# A nanobody against a DUF6883 domain: reading the interface edit by edit

The binder covered a lysine-rich surface of a DUF6883 domain-containing protein from Bacillota. That surface comprised a short helix, the glycine-rich loop leading into it, several strands and the C-terminal tail.

Target sequence: MGTGYSGNYTNTKGSNTPVSKTGDVRYSHKKTVDYLLNPNHPQGGSKAKFMKDVLGYTQKDAKLFHKNVVSAIQGKTPDKTTTSQYGTKHTYNTELISKSGAKVKANVVVVIQRDNGRTTYKIVTVYPGKKD

Starting nanobody: QVQLVESGGGLVQPGGSLRLSCVASGFTSGIVWDNWFRQAPGKEREFVAGVVSSSDRTYYADSVKGRFTVSRDDAKNTVYLQMNSLKPEDTGVYYCKRFDSDTLEDLWGQGTQVTVSS

A model of the two together, with the target as the first chain:
Amino acid sequence: MGTGYSGNYTNTKGSNTPVSKTGDVRYSHKKTVDYLLNPNHPQGGSKAKFMKDVLGYTQKDAKLFHKNVVSAIQGKTPDKTTTSQYGTKHTYNTELISKSGAKVKANVVVVIQRDNGRTTYKIVTVYPGKKD
Amino acid sequence: QVQLVESGGGLVQPGGSLRLSCVASGFTSGIVWDNWFRQAPGKEREFVAGVVSSSDRTYYADSVKGRFTVSRDDAKNTVYLQMNSLKPEDTGVYYCKRFDSDTLEDLWGQGTQVTVSS
Repeated sequence: MGTGYSGNYTNTKGSNTPVSKTGDVRYSHKKTVDYLLNPNHPQGGSKAKFMKDVLGYTQKDAKLFHKNVVSAIQGKTPDKTTTSQYGTKHTYNTELISKSGAKVKANVVVVIQRDNGRTTYKIVTVYPGKKD
Repeated sequence: QVQLVESGGGLVQPGGSLRLSCVASGFTSGIVWDNWFRQAPGKEREFVAGVVSSSDRTYYADSVKGRFTVSRDDAKNTVYLQMNSLKPEDTGVYYCKRFDSDTLEDLWGQGTQVTVSS
């Protein structure tokens, strides 16, 4: 289980700062298993269905899913930044590697966090990308 | 501000068909993902079907695949759920939900009742 986020990220201003290390994106087993990969979730079930049917990830793949999502955004500049009273979020228009190895267009959303003075990130959601 | 209004629910016999509509008032410029969820009495809300605005890609719960078809009419800002071969187990309140990539927020409609019974 990942450790909790300490929650104050108002100091990260609209910056397009890249995620530089895989450890910067904190793993939450509960969020990943119970929400992101849970097709039965009463709010997130539709997105989890995308993760399962198109990308092949089930709840048993939680750590692999996290690793592959982080790899898809590492070193990239966010395509969009959204700021609200709930924090600053970065959206990455990217390609995810499916469990079978296929590249699939998808959007990854992370929220910026502060953890003992360090900037860290947490995956908020993943949703399908545009087709060309 | 955007609102979602569902319609088309009603009482239908097993084996029958029904078409639900969800009209969105207001405009969005991002990718929208429109979904149908349903809730039977005493149960949690569950995903039924969804469609993404940018790709015509559709997603279905296993329990409805082959019987239900979700679609969009972009000009009317409307999403439809065509429900065929209805079963008593399909009874519930059907909700429209929109995820909007610009706001990163979900918006829910108020629901429409579908009752499948003799």

Structures and binding outcomes here were all computed, and none was checked by experiment. Numbering runs sequentially along each chain, without an antibody scheme.

The nanobody's framework met the target's loop and helix, from Pro42 to Lys49. CDR1 and CDR2 reached the helix and tail, while CDR3 lay against the strands around the target's Tyr127.

## The target's tail and Tyr127

In round 1, S55D + R57F likely lost on binding to the starting design, by a wide margin. Binder Ser55 had packed against the target's Lys131, and binder Arg57 had only grazed its Val54. Trading a positive charge for a negative one might seem to suit a basic target, but the variant had no reliable pose to explain the result.

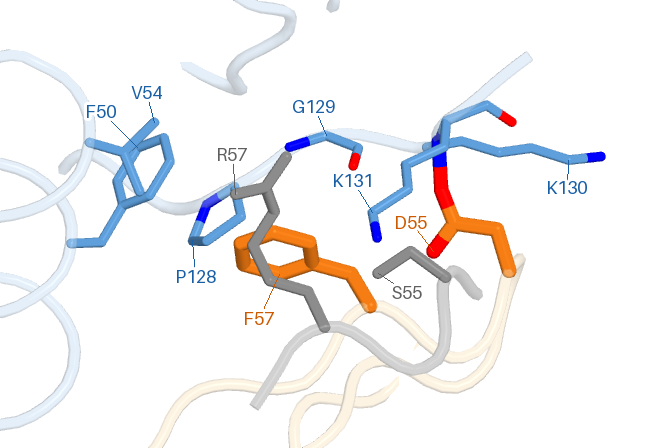
S55D + R57F near target Val54, Lys130 and Lys131, with old side chains gray, new ones orange and target residues blue. These views use one predicted model apiece and draw its polar contacts as dashes; the discussion ignores those that don't recur across predictions.

For round 2, S55I + F99Y, the predicted change in binding was a large decrease. Binder Phe99 had rested against the target's Lys47 and Tyr127, where an added hydroxyl would need room and a partner. Position 55 turned hydrophobic at the same time, and with no trustworthy placement, neither edit could be singled out.

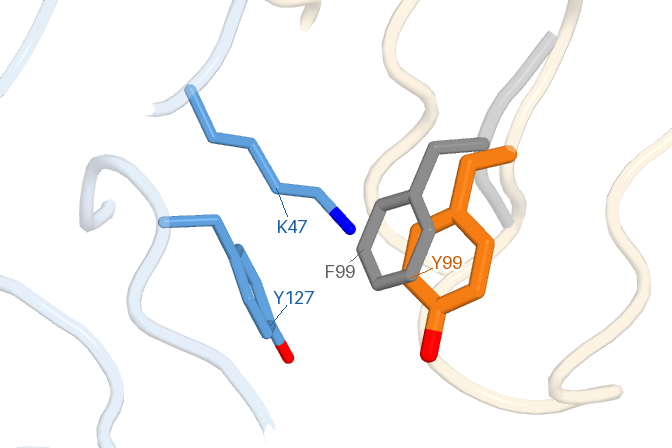
F99Y laid onto the earlier design's pose, beside target Lys47 and Tyr127.

With W33F + S101D in round 3, predicted affinity fell sharply. In CDR1, Trp33 had spanned the target's Ser46, Lys47, Tyr127 and Pro128. In CDR3, Ser101 had touched target Tyr127 and hydrogen-bonded through its backbone to target Lys80. The edits shrank one side chain and charged the other, and the resulting pose was uncertain.

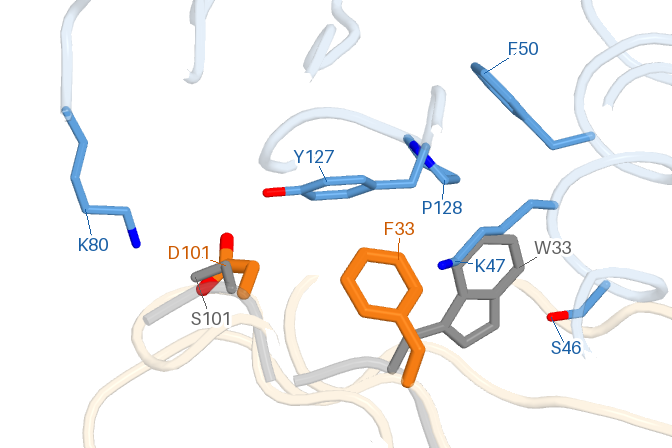
W33F + S101D among target Ser46, Lys47, Lys80, Tyr127 and Pro128.

Round 4, S54T + S101I, had a strongly unfavorable effect on computed binding. Binder Ser54 had merely brushed the target's Lys130. Both replacements were beta-branched, which can restrict a loop's shape, but no dependable complex emerged to test that idea. The starting design remained in place.

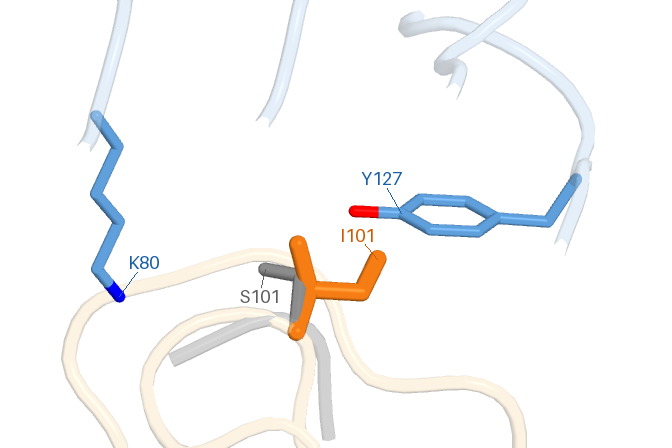
S101I beside target Lys80 and Tyr127.

Following I31Y + S55D in round 5, the complex showed improved predicted binding. Binder Ile31 had touched only the target's Lys130. Tyrosine kept that contact, reached target Tyr127 and hydrogen-bonded to the backbone of target Pro128, a plausible use of both ring and hydroxyl. Binder Asp55 still packed on target Lys131.

Elsewhere, binder Arg57 gained a hydrogen bond to the target's Gly129 backbone and packing on its Lys131, while binder Phe37 reached target Ser46. Both edits were carried forward. Since S55D was acceptable here, R57F became the likelier culprit in round 1.

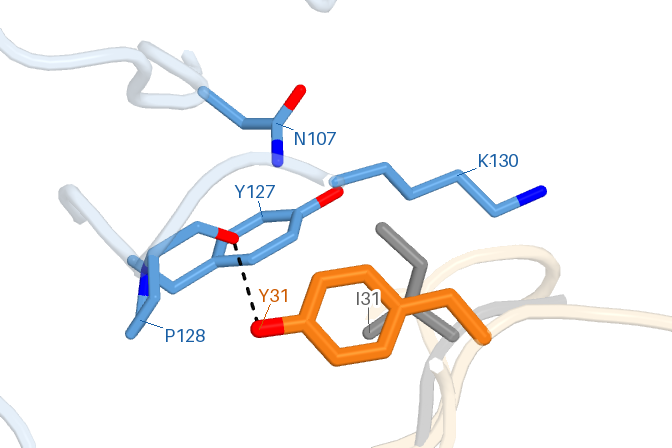
I31Y among target Asn107, Tyr127, Pro128 and Lys130.

In round 6, R57N + S101D likely lost heavily on binding to the best design so far. Binder Asp101 kept serine's contacts and added a salt bridge to the target's Lys80. The shorter Asn57, however, gave up the bond to target Gly129 and hardly reached target Lys131. Losing that hold on the tail may have outweighed the new charge pair.

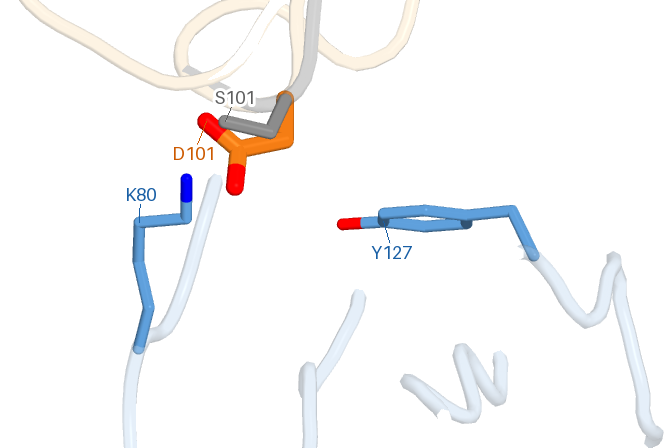
S101D beside target Lys80 and Tyr127.

For round 7, S101N + D106T, predicted binding was essentially unchanged. Binder Asn101 preserved the existing contacts and added a hydrogen bond to the target's Tyr127, while position 106 went from skimming target Lys47 to having no steady partner. The extra bond brought no evident net benefit, and neither edit was kept.

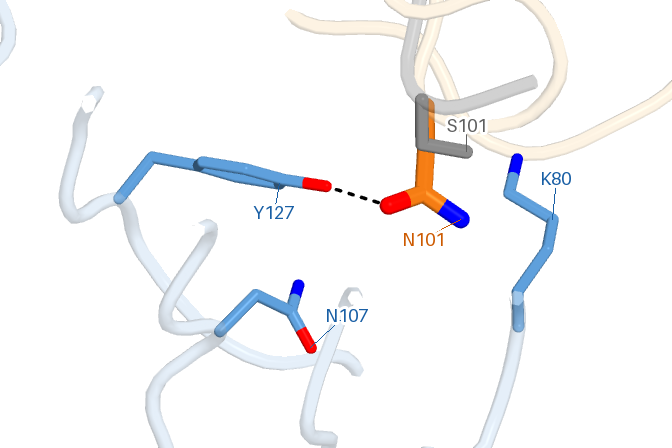
S101N near target Lys80, Asn107 and Tyr127.

With S54E + R57Y in round 8, modelled affinity dropped steeply. Binder Ser54 had no stable contact to lose, whereas Arg57 had been holding the target's Gly129 and Lys131. The variant could not be placed with confidence. Phenylalanine, asparagine and tyrosine at 57 had now all accompanied losses, suggesting that arginine's reach and hydrogen-bond donors mattered.

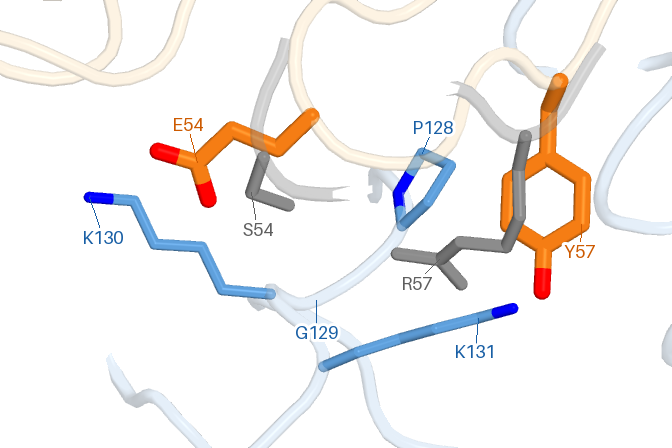
S54E + R57Y along the target's tail, from Pro128 to Lys131.

## The strands and the face of the helix

Round 9, Y31N + L104V, was strongly unfavorable for predicted binding. Binder Asn31 lost the target's Tyr127 and Pro128 and scarcely met its Lys130. In CDR3, Val104 packed on target Lys89 and Val109 just as leucine had.

Binder Phe99 and Asp102 picked up contacts with target Thr125 and Thr82, respectively, but binder Lys97 came close to the like-charged target Lys47. The missing tyrosine seemed the most direct explanation.

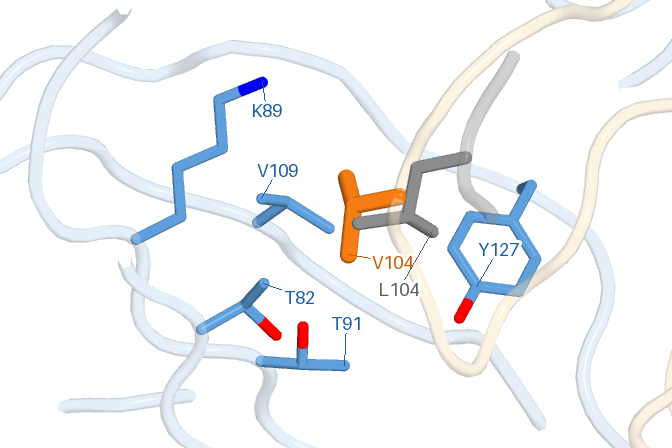
L104V among target Thr82, Lys89, Thr91, Val109 and Tyr127.

Following W33L + L104V in round 10, the complex was predicted to bind better. Binder Trp33 had been touching the target's Ser46, Lys47 and Pro128; leucine touched Lys47, Tyr127 and Pro128. Val104 again kept leucine's partners. Binder Asn35 now hydrogen-bonded to both the backbone and side chain of target Ser46, perhaps because the smaller residue at 33 left room.

In the framework, Phe37 shifted from target Ser46 to Gly45, and Arg45 lost target Pro42. This became the best design so far, with both edits retained, which also pointed to Y31N as the problem in round 9.

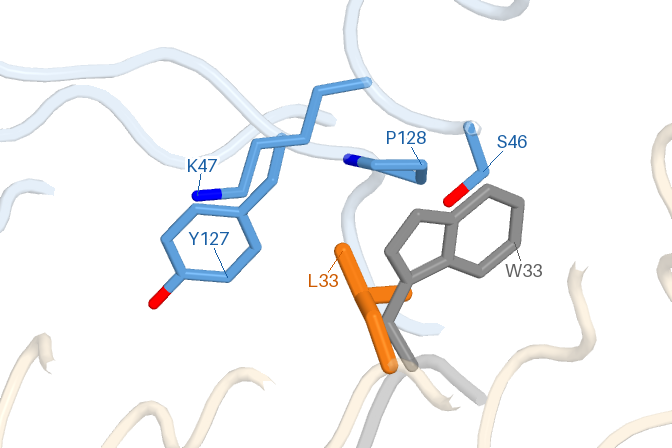
W33L among target Ser46, Lys47, Tyr127 and Pro128.

In round 11, Y31N + F99Y likely bound far less well than the best design so far. The edits removed the binder ring that held the target's tail and added a hydroxyl to the one lying on target Lys47 and Tyr127. No credible pose resulted, and each edit had already appeared in a losing pair.

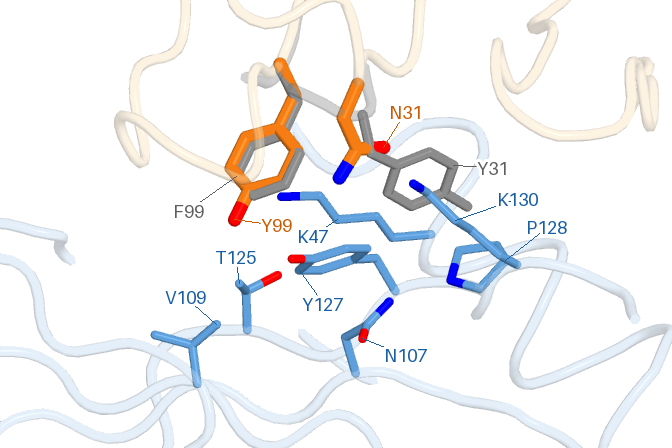
Y31N + F99Y laid onto the earlier design's pose, near target Lys47, Tyr127, Pro128 and Lys130.

## The glycine-rich loop and its surroundings

For round 12, K97E + F99Y, the computed change in binding was a large decrease. Binder Lys97 had donated a hydrogen bond to the backbone of the target's Gln43, which glutamate's side chain ordinarily cannot do. The pose was unresolved, and the accompanying F99Y prevented a clean reading of the charge reversal.

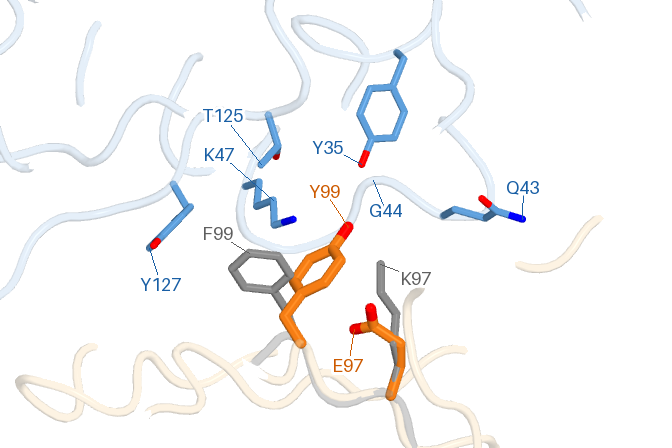
K97E + F99Y laid onto the earlier design's pose, near target Gln43, Lys47 and Tyr127.

With K97R + D106E in round 13, expected affinity fell a long way. Binder Arg97 exchanged the bond to the target's Gln43 for one to its Ser46 and sat close to the positive target Lys47. Binder Glu106 went beyond aspartate's faint contact, forming a salt bridge with that lysine and packing on target Gln43, which binder Phe37 no longer touched. The disturbed grip on the loop may have cost more than the salt bridge returned.

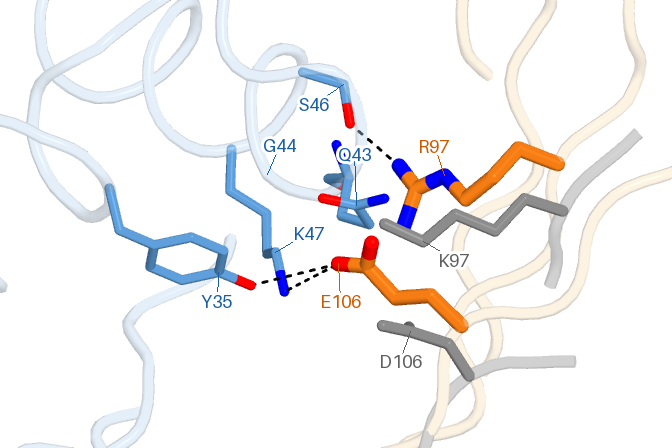
K97R + D106E near target Gln43, Gly44, Ser46 and Lys47.

Round 14, N35L + V104Y, had a very unfavorable effect on modelled binding. Leucine could not reproduce binder Asn35's hydrogen bonds to the target's Ser46, and tyrosine brought much more bulk to the patch on target Lys89 and Val109. Either could have hurt, and the placement was too uncertain to decide.

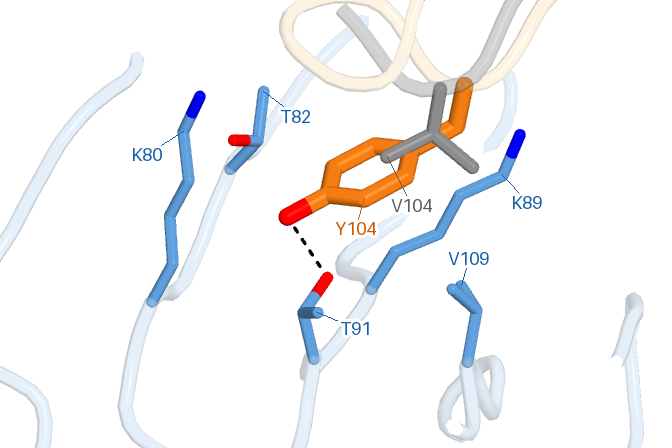
V104Y among target Lys80, Thr82, Lys89, Thr91 and Val109.

Following D34A + V104N in round 15, the complex showed severely impaired predicted binding and no convincing pose. Binder Asp34 had lacked a steady target contact, though it might have supported the nanobody's own structure. Asn104 put a polar amide where leucine and valine had offered greasy surface to the target's Val109 and Lys89.

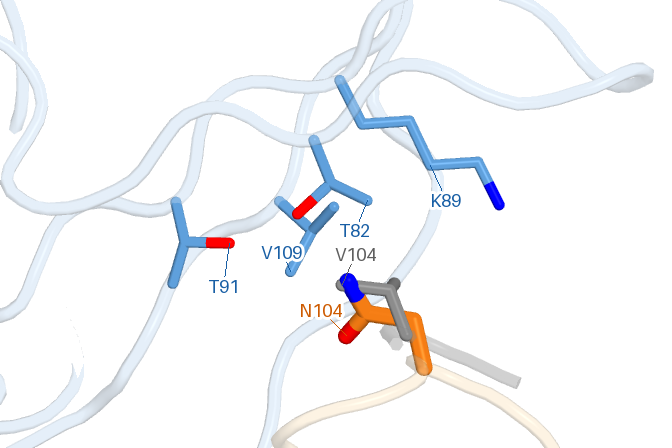
V104N beside target Thr82, Lys89, Thr91 and Val109.

## CDR1 and CDR2 along the helix and tail

In round 16, L33G + Y59F likely lost badly on binding to the best design so far. Glycine removed the binder side chain that had met the target's Lys47, Tyr127 and Pro128. Binder Tyr59, lying against target Ser46, Lys49 and Phe50, lost its hydroxyl. A cavity at 33 was a reasonable suspicion, but no reliable pose confirmed it.

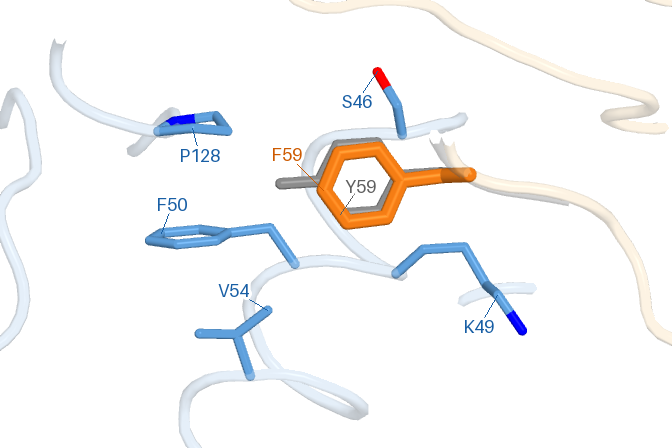
Y59F laid onto the earlier design's pose, near target Ser46, Lys49 and Phe50.

For round 17, S54N + D56G, the predicted change in binding was an increase. Neither CDR2 position had held a steady target contact. Asn54 now packed on the target's Lys130, Gly56 still had no partner, and binder Tyr31 gained a hydrogen bond to the backbone of target Gly129. Glycine may have eased the turn while asparagine extended its reach. Both edits were carried forward.

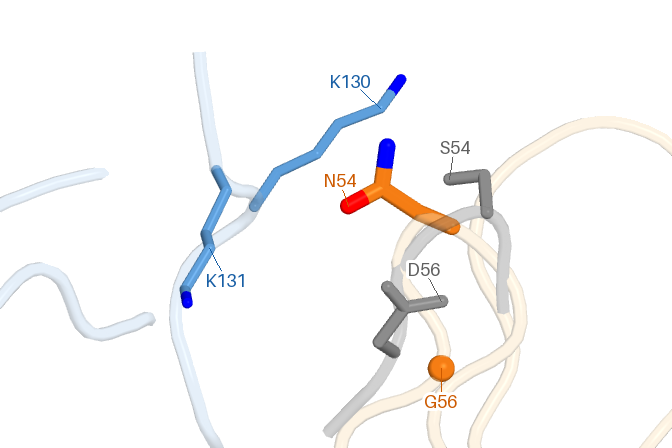
S54N + D56G near target Lys130 and Lys131.

With Y31F + L33F in round 18, predicted affinity fell markedly. Binder Phe31 still packed on the target's Tyr127 and Lys130 but lacked the hydroxyl for bonding to the Pro128 and Gly129 backbone. Binder Phe33 kept target Lys47, left Tyr127 and reached Ser46 and Pro128.

Around them, binder Asn35 lost its bond to the target's Ser46 backbone, Tyr59 lost the same serine, and Phe37 lost target Gly45. New packing by binder Val52 on target Pro128 and Phe99 on target Thr125 apparently did not compensate.

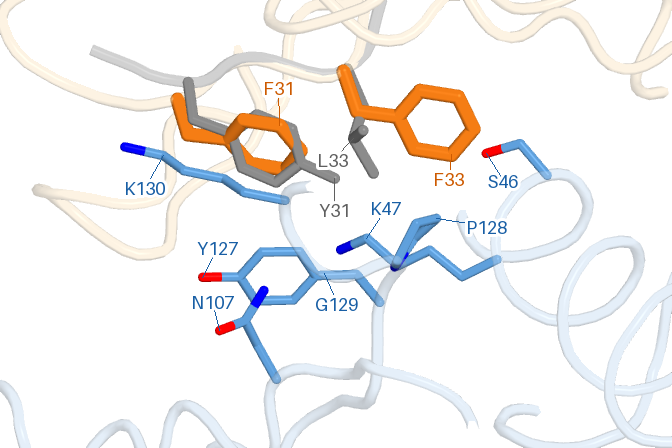
Y31F + L33F among target Ser46, Lys47, Tyr127, Pro128, Gly129 and Lys130.

## What this surface wants

The best design overall came from round 17 and carried I31Y + W33L + S54N + S55D + D56G + L104V. It had a confidently modelled interface and was predicted to bind far better than the start.

Its sequence: QVQLVESGGGLVQPGGSLRLSCVASGFTSGYVLDNWFRQAPGKEREFVAGVVSNDGRTYYADSVKGRFTVSRDDAKNTVYLQMNSLKPEDTGVYYCKRFDSDTVEDLWGQGTQVTVSS

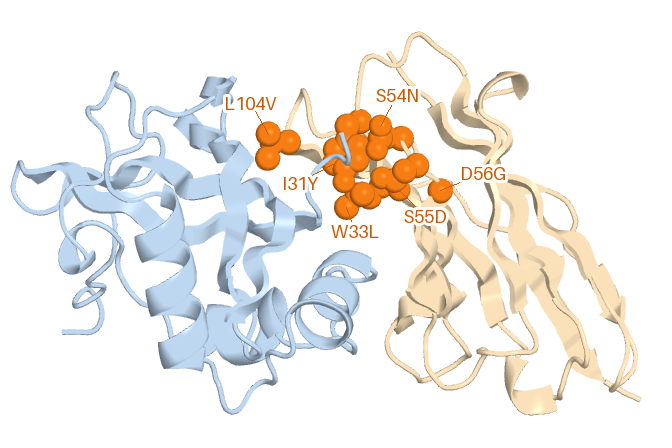
The whole final complex, with the target pale blue, the binder pale orange and side chains that differ from the start as orange spheres.

Because edits came in pairs, individual preferences remained inferences. The predictions favored binder side chains that hydrogen-bonded to the target's exposed backbone: Tyr31 and Arg57 on the tail, Asn35 at target Ser46, and Lys97 at target Gln43. They also favored compact hydrophobic packing, with leucine at 33, phenylalanine at 99 and valine or leucine at 104. CDR2 fared well with Asn54, Asp55 and Gly56, and position 101 accepted serine or asparagine.

Binder Phe37, Phe47 and Tyr59 covered the loop and helix, while Asp62 and Asp102 formed salt bridges with target Lys49 and Lys80. Of these, only Tyr59 was ever edited.

The predictions argued against replacing Tyr31, Arg57 or Lys97, adding a hydroxyl at 99, or putting a bulky aromatic or polar residue at 104. Despite the target's many lysines, a new salt bridge did not rescue predicted binding when a hydrogen bond to the target's backbone was lost alongside it.